Biochemist: The site mixes greasy phenylalanines and leucines with glutamates, arginines and histidines, so a binder has to cover nonpolar surface without stranding polar groups. The target is a dinitrogenase iron-molybdenum cofactor biosynthesis domain-containing protein from Desulfosporosinus, and the binder is a nanobody.

Target: MVIAIASIGGEISPHFGHSDGCMIYSLANQELTVNEFVNNPLARIKQGLFRQNHGKDNCSCRFFAEFLLHEIQFDVLVTGHIGDAASQLLSRRGVEVIANTKGNISDYLREYISKKGLTCPAFALS

Starting nanobody: QVQLQESGGGLVQAGGSLRLSCAASGSILSDYSVGWYRQAPGKQREFVAISNDEGGLEAGSVKGRFTISRDNAKNTVYLQMNSLEPEDTAVYYCNVARERTIYWGQGTQVTVSA

Computed backbone of the complex, before any changes:
Amino acid sequence: MVIAIASIGGEISPHFGHSDGCMIYSLANQELTVNEFVNNPLARIKQGLFRQNHGKDNCSCRFFAEFLLHEIQFDVLVTGHIGDAASQLLSRRGVEVIANTKGNISDYLREYISKKGLTCPAFALS
Amino acid sequence: QVQLQESGGGLVQAGGSLRLSCAASGSILSDYSVGWYRQAPGKQREFVAISNDEGGLEAGSVKGRFTISRDNAKNTVYLQMNSLEPEDTAVYYCNVARERTIYWGQGTQVTVSA
């Protein structure tokens, strides 16, 4: 199982489309390991192009979701807010979307591992 | 099974133009986005552009010079490349993410001479 976590500064990104990118984790044999980081090509888009998202325009979320599907195969997305169009797209492609999540990524993963009864070597989280 | 075929590459002088095509099997463009990537020798693969039913987005490094477009009736995506520079020399690939699999074409060579 492959888990993507939308990230900004070591935190779960409050908004999927404005994240720096996604941390990618693999869960196999009840062990969670870090794989890579996938940069968001829309991060720091010049203000005149995407800065003024009026809350109903999910363009940056949709394009980042499309981009991520072209970069890697993943099963779960963990993020803060995500627009309906991007969420529906990912769900149709078989991705479970865990939205409206916040906090430190390492703390979230420790709680996720604990609730699922999984094991994680301390070095896999660093 | 998805099959992708790029075409339109070749040798061009700096400042010139090329139009790349990505022909896809079946009627997949109505439901799926298509990406363009490039890889120069000794470098990592680089995102160039992506097209979906809402429009296109070009990478910052090529914005204003490259334009992605699509023709759903022909099941084809285009990359119009203007004001080409020697740094644009690479193999250009298209891809489609369908279900949980990423399908790549074989690539087309673009060479831009000074």
């Amino acid at each position: 199982m492959v888990i993507a976590i939308a990230s900004i500064g070591g935190e779960i990104s409050p908004h999927f489309g404005h994240s720096d990118g996604c941390m990618i984790y693999s869960l196999a044999n009840q062990e969670l390991t870090v794989n890579e980081f996938v940069n968001n090509p829309l991060a720091r888009i010049k203000q005149g192009l995407f800065r003024q998202n009026h809350g109903k325009d999910n363009c940056s979320c949709r394009f980042f979701a499309e981009f991520l599907l072209h970069e890697i195969q993943f099963d779960v997305l963990v993020t803060g807010h995500i627009g309906d169009a991007a969420s529906q797209l990912l769900s149709r492609r078989g991705v479970e979307v865990i939205a409206n999540t916040k906090g430190n990524i390492s703390d979230y993963l420790r709680e996720y591992i604990s609730k699922k009864g999984l094991t994680c070597p301390a070095f896999a989280l660093s | 099974q998805v099959q992708l075929q790029e075409s339109g590459g070749g040798l061009v002088q700096a400042g010139g133009s090329l139009r790349l095509s990505c022909a896809a099997s079946g009627s997949i463009l109505s439901d799926y986005s298509v990406g363009w990537y490039r890889q120069a020798p000794g470098k990592q693969r680089e995102f160039v552009a992506i097209s979906n039913d809402e429009g296109g987005l070009e990478a910052g490094s090529v914005k204003g010079r490259f334009t992605i477009s699509r023709d759903n009736a022909k099941n084809t995506v285009y990359l119009q490349m203007n004001s080409l520079e020697p740094e644009d020399t690479a193999v250009y690939y298209c891809n489609v993410a369908r279900e949980r699999t990423i399908y790549w074409g074989q690539g087309t060579q673009v060479t831009v001479s000074a």

Structural biologist: Numbering runs sequentially along each chain, not by an antibody scheme. All structures and effects on binding here are computed, not measured. Each variant is compared with its parent, the best design up to that point.

Biochemist: Binder Y32, in CDR1, rests against target R93. What does Y32→I do?

Structural biologist: It is predicted to be tolerated, and the parent stays. Isoleucine makes no lasting target contact, while binder E58 gains a salt bridge to target R51. The tyrosine's contact seems dispensable.

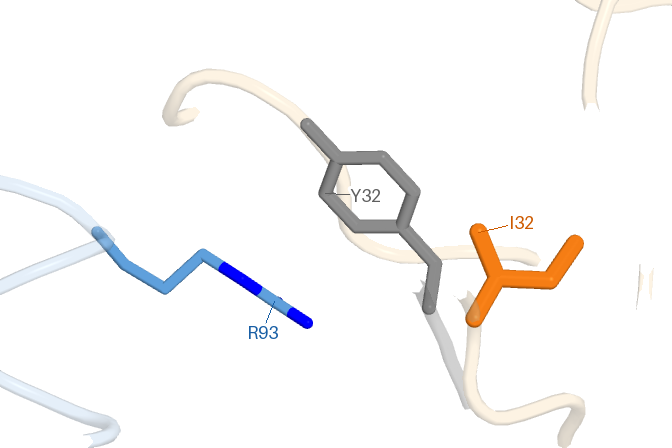
Y32→I near target R93, with the old side chain gray, the new one orange and target residues blue. These views use one predicted model apiece and draw its polar contacts as dashes; the text goes by what most predictions agree on, which may be fewer bonds.

Biochemist: Next door, binder S33 touches target E66 and hydrogen-bonds to target H70. How about S33→D?

Structural biologist: Predicted binding is much weaker, with no reliable placement of the nanobody. A carboxylate beside E66 is probably a poor substitute for a small, neutral hydroxyl.

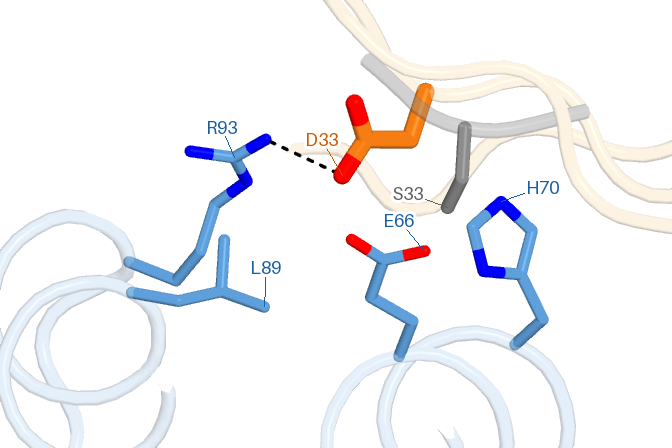
S33→D with target E66, H70, L89 and R93.

Biochemist: Binder G35, in CDR1, only grazes target H70. And G35→T?

Structural biologist: The modelled interface is about as good as before, so the mutation is not kept. Threonine touches and hydrogen-bonds to H70, but binder I50 loses contact with that histidine, which may offset the gain.

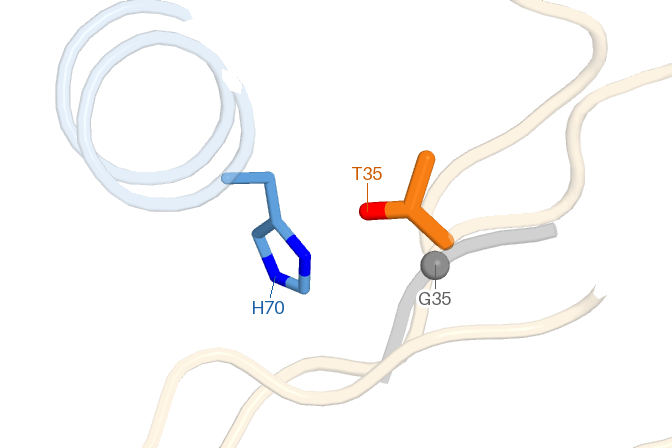
G35→T beside target H70.

Biochemist: What about S33→Y, replacing the serine at target E66 and H70 with a ring?

Structural biologist: That is predicted to be damaging, and the complex has no convincing arrangement. Tyrosine keeps a hydroxyl, but presumably holds it too far out to do serine's job.

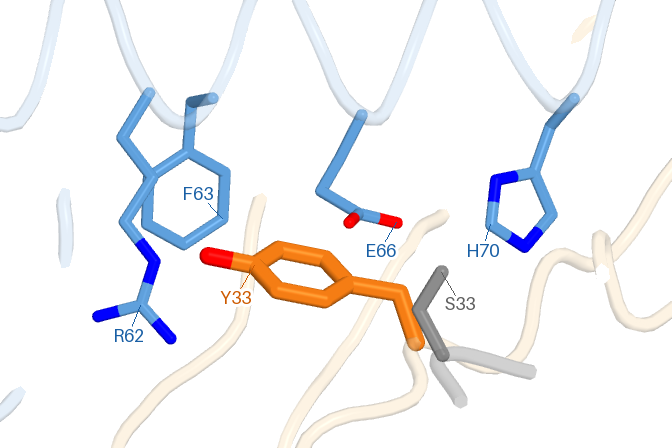
S33→Y with target R62, F63, E66 and H70.

Biochemist: In CDR2, binder N52 lies against target F63 and E66. What comes of N52→L?

Structural biologist: Predicted binding hardly changes, and the parent stands. Leucine touches the same residues, so the amide appears unnecessary. Binder E54 loses its salt bridge to target R62, perhaps cancelling any nonpolar benefit.

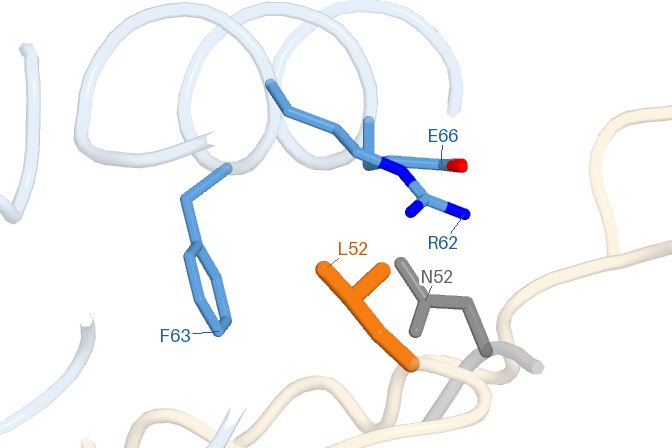
N52→L with target R62, F63 and E66.

Biochemist: And S33→E, at the serine that meets target E66 and H70?

Structural biologist: The modelled interface deteriorates sharply, leaving no trustworthy pose. Glutamate likely brings both excess length and a charge that E66 repels.

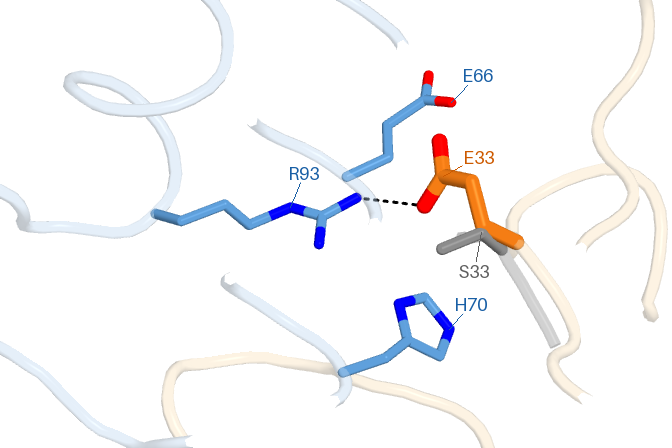
S33→E with target E66, H70 and R93.

Biochemist: Binder A97, in CDR3, contacts target L69 and H70, and its backbone hydrogen-bonds to target R93. What happens with A97→P?

Structural biologist: It is predicted to be advantageous, and this variant becomes the parent. Proline keeps the L69 and H70 contacts, though the bond to R93 goes. Binder I50 now reaches target F67, and binder I102 trades target H70 for Q73. The ring may stiffen the loop while offering nonpolar surface.

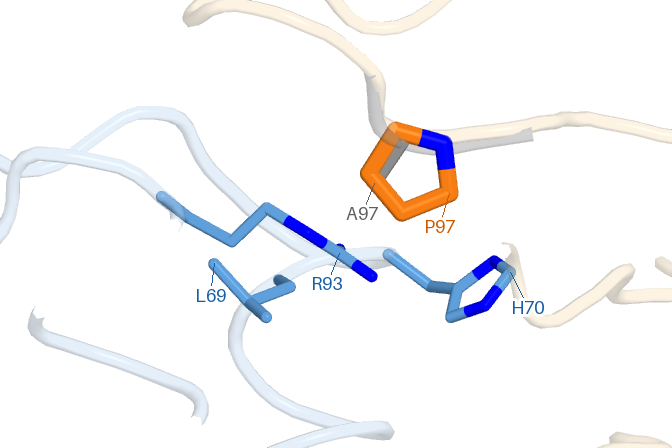
A97→P with target L69, H70 and R93.

Biochemist: With that proline against target L69 and H70, what does P97→G do?

Structural biologist: Predicted binding is far weaker, so proline stays. Glycine only brushes L69, H70 and R93, and binder I50 loses target F67. Missing side-chain contact and a floppier loop could both contribute.

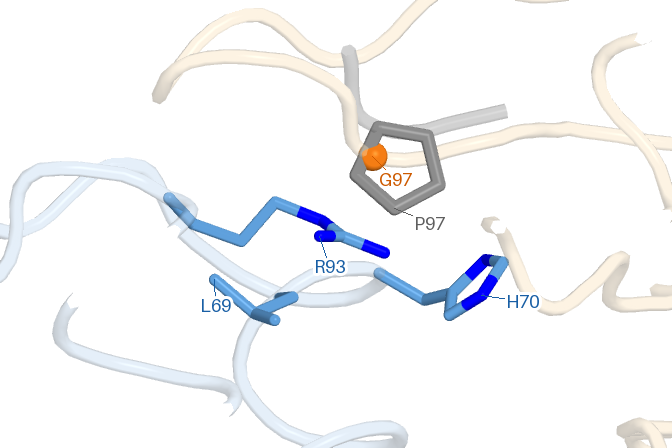
P97→G with target L69, H70 and R93.

Biochemist: Binder I50, in CDR2, sits against target E66, F67 and H70. How does I50→N fare?

Structural biologist: It is predicted to be severely damaging, and no dependable complex emerges. Asparagine is similar in size, so the likely trouble is a polar amide where hydrocarbon covered the target's rings.

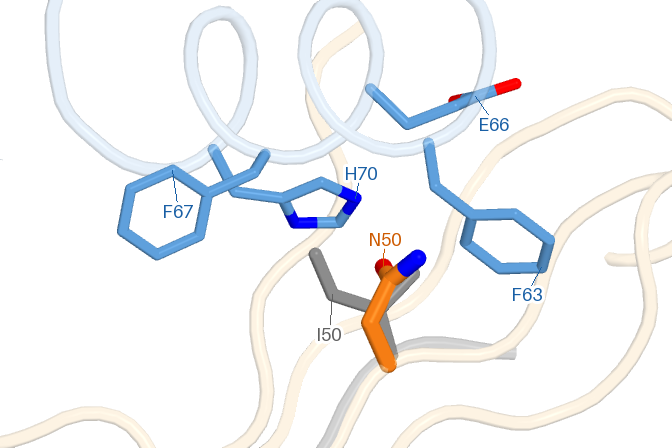
I50→N laid onto the parent's pose, with target F63, E66, F67 and H70.

Biochemist: Binder N95, in CDR3, hydrogen-bonds to the side chain and backbone of target H70. What about N95→L?

Structural biologist: The modelled interface deteriorates badly, and the nanobody's position becomes uncertain. Leucine has roughly asparagine's shape but cannot make those bonds, which suggests they matter.

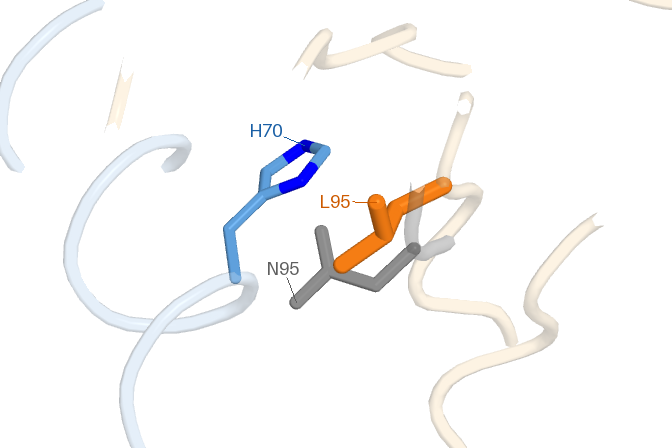
N95→L beside target H70.

Biochemist: Back at the binder glycine that skims target H70, what does G35→N give?

Structural biologist: Much weaker predicted binding, without a credible pose. Since threonine is tolerated, there seems to be some room, but asparagine's longer reach or different bonding geometry may not fit.

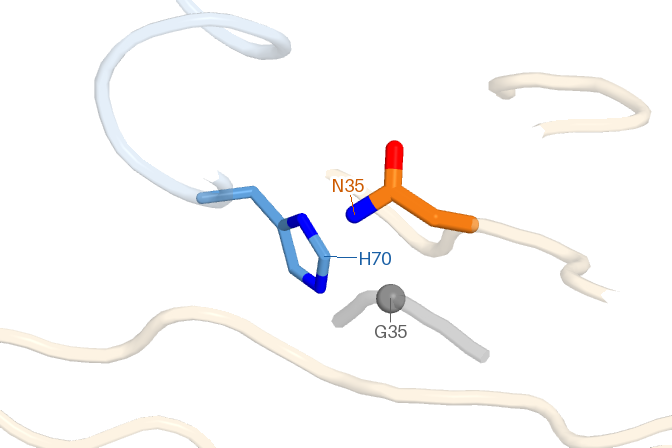
G35→N beside target H70.

Biochemist: In the current parent, binder N52 touches target F63. And N52→F?

Structural biologist: The modelled interface improves, making this the new parent, with P97 retained. Phenylalanine contacts F63 and E66, and the pose shifts. Binder Y37 gains a hydrogen bond to the backbone of target H70, binder F47 meets target F50, and binder G56 pairs backbone to backbone with target N53. Binder D53 gives up its salt bridge to target R62. A larger nonpolar group plausibly suits F63, though the benefit may come from the overall resettling.

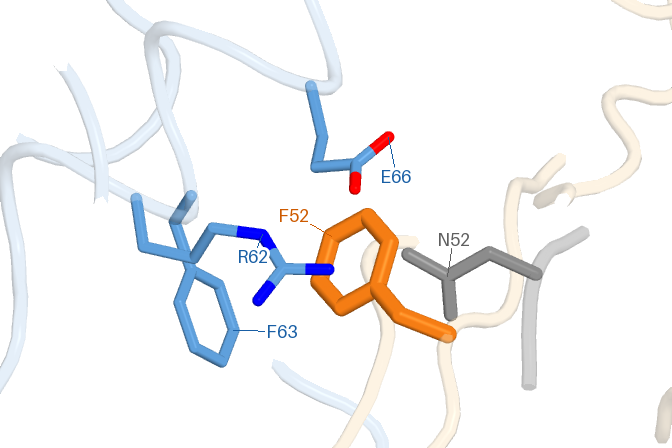
N52→F with target R62, F63 and E66.

Biochemist: Binder S33 now hydrogen-bonds to target E66 and H70. What does S33→A do?

Structural biologist: It is predicted to be highly damaging, with no secure placement. Alanine removes only the hydroxyl, so smallness alone is apparently not enough.

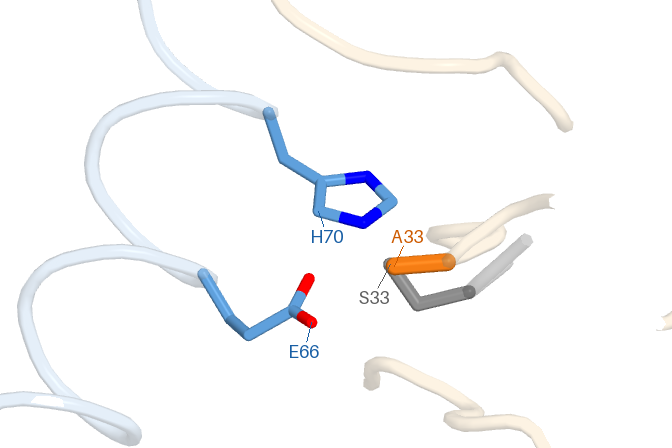
S33→A laid onto the parent's pose, with target E66 and H70.

Biochemist: How about F52→M, where the binder's ring contacts target F63 and E66?

Structural biologist: Predicted binding is about level, and phenylalanine stays. Methionine keeps those contacts, although binder E54 loses its salt bridge to target R62. Aromaticity seems optional if a nonpolar side chain reaches far enough.

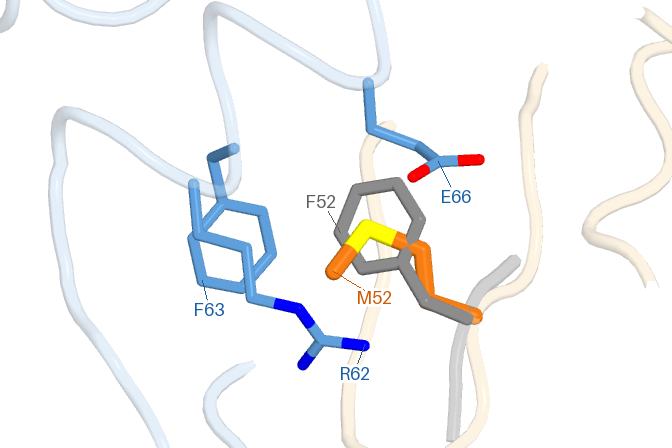
F52→M with target R62, F63 and E66.

Biochemist: Binder I50 still lies on target E66, F67 and H70. What does I50→N do in this parent?

Structural biologist: Again the modelled interface deteriorates drastically, with no reliable pose. The neighbouring F52 apparently cannot make up for the lost nonpolar contact.

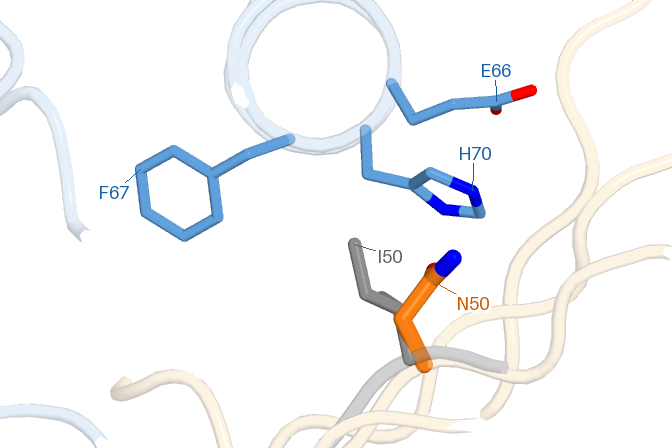
I50→N laid onto the parent's pose, with target E66, F67 and H70.

Biochemist: And S33→N, putting an amide where the hydroxyl bonds to target E66 and H70?

Structural biologist: Predicted binding is far weaker, and the docking is unresolved. Asparagine can hydrogen-bond, but probably not from the position serine does.

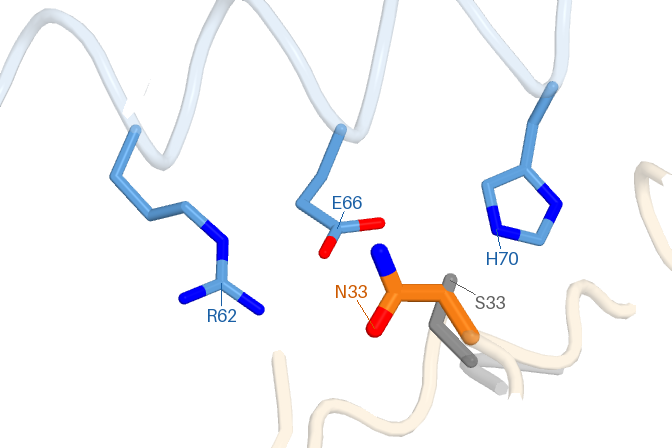
S33→N laid onto the parent's pose, with target R62, E66 and H70.

Biochemist: What about S33→H, at that same serine bridging target E66 and H70?

Structural biologist: It is predicted to be strongly damaging, again without a believable complex. The imidazole is likely too bulky to reproduce serine's short-range bonds.

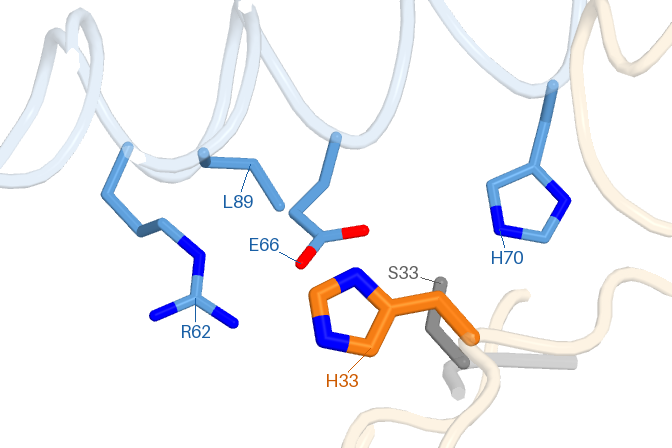
S33→H laid onto the parent's pose, with target R62, E66, H70 and L89.

Biochemist: Which design comes out best?

Structural biologist: The one carrying N52→F + A97→P. Its predicted binding is much stronger than the starting nanobody's, though confidence in the modelled interface is only moderate.

Final nanobody: QVQLQESGGGLVQAGGSLRLSCAASGSILSDYSVGWYRQAPGKQREFVAISFDEGGLEAGSVKGRFTISRDNAKNTVYLQMNSLEPEDTAVYYCNVPRERTIYWGQGTQVTVSA

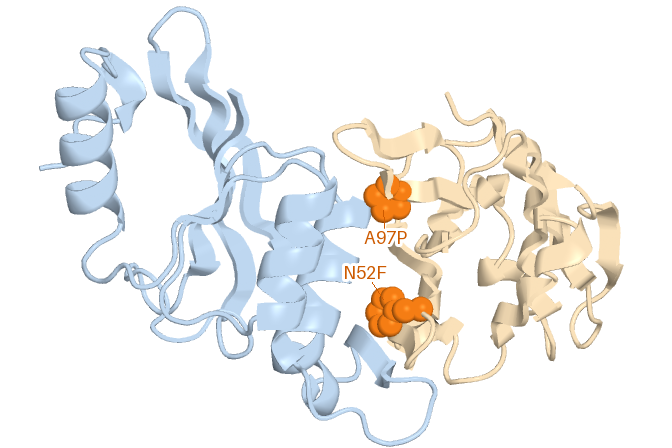
The final complex, with the target pale blue, the binder pale orange and side chains that differ from the start as orange spheres.

Biochemist: So what does this target want from a binder?

Structural biologist: The predictions favor precise polar partners around target H70, surrounded by nonpolar contact. On the binder, that means serine at 33 to bond with target E66 and H70, and asparagine at 95 to bond with H70. They favor isoleucine at 50 against target F67, phenylalanine or methionine at 52 against target F63, and proline at 97 against target L69 and H70.

Binder Y37, F47 and L57 add contact in the model, and binder E54, E58 and R100 form salt bridges with target R62, R51 and D75 respectively, but no variant probes these positions. The predictions tolerate isoleucine at binder position 32 and threonine at 35. They argue against replacing S33, putting asparagine at 35 or 50, removing the amide at 95, or placing glycine at 97.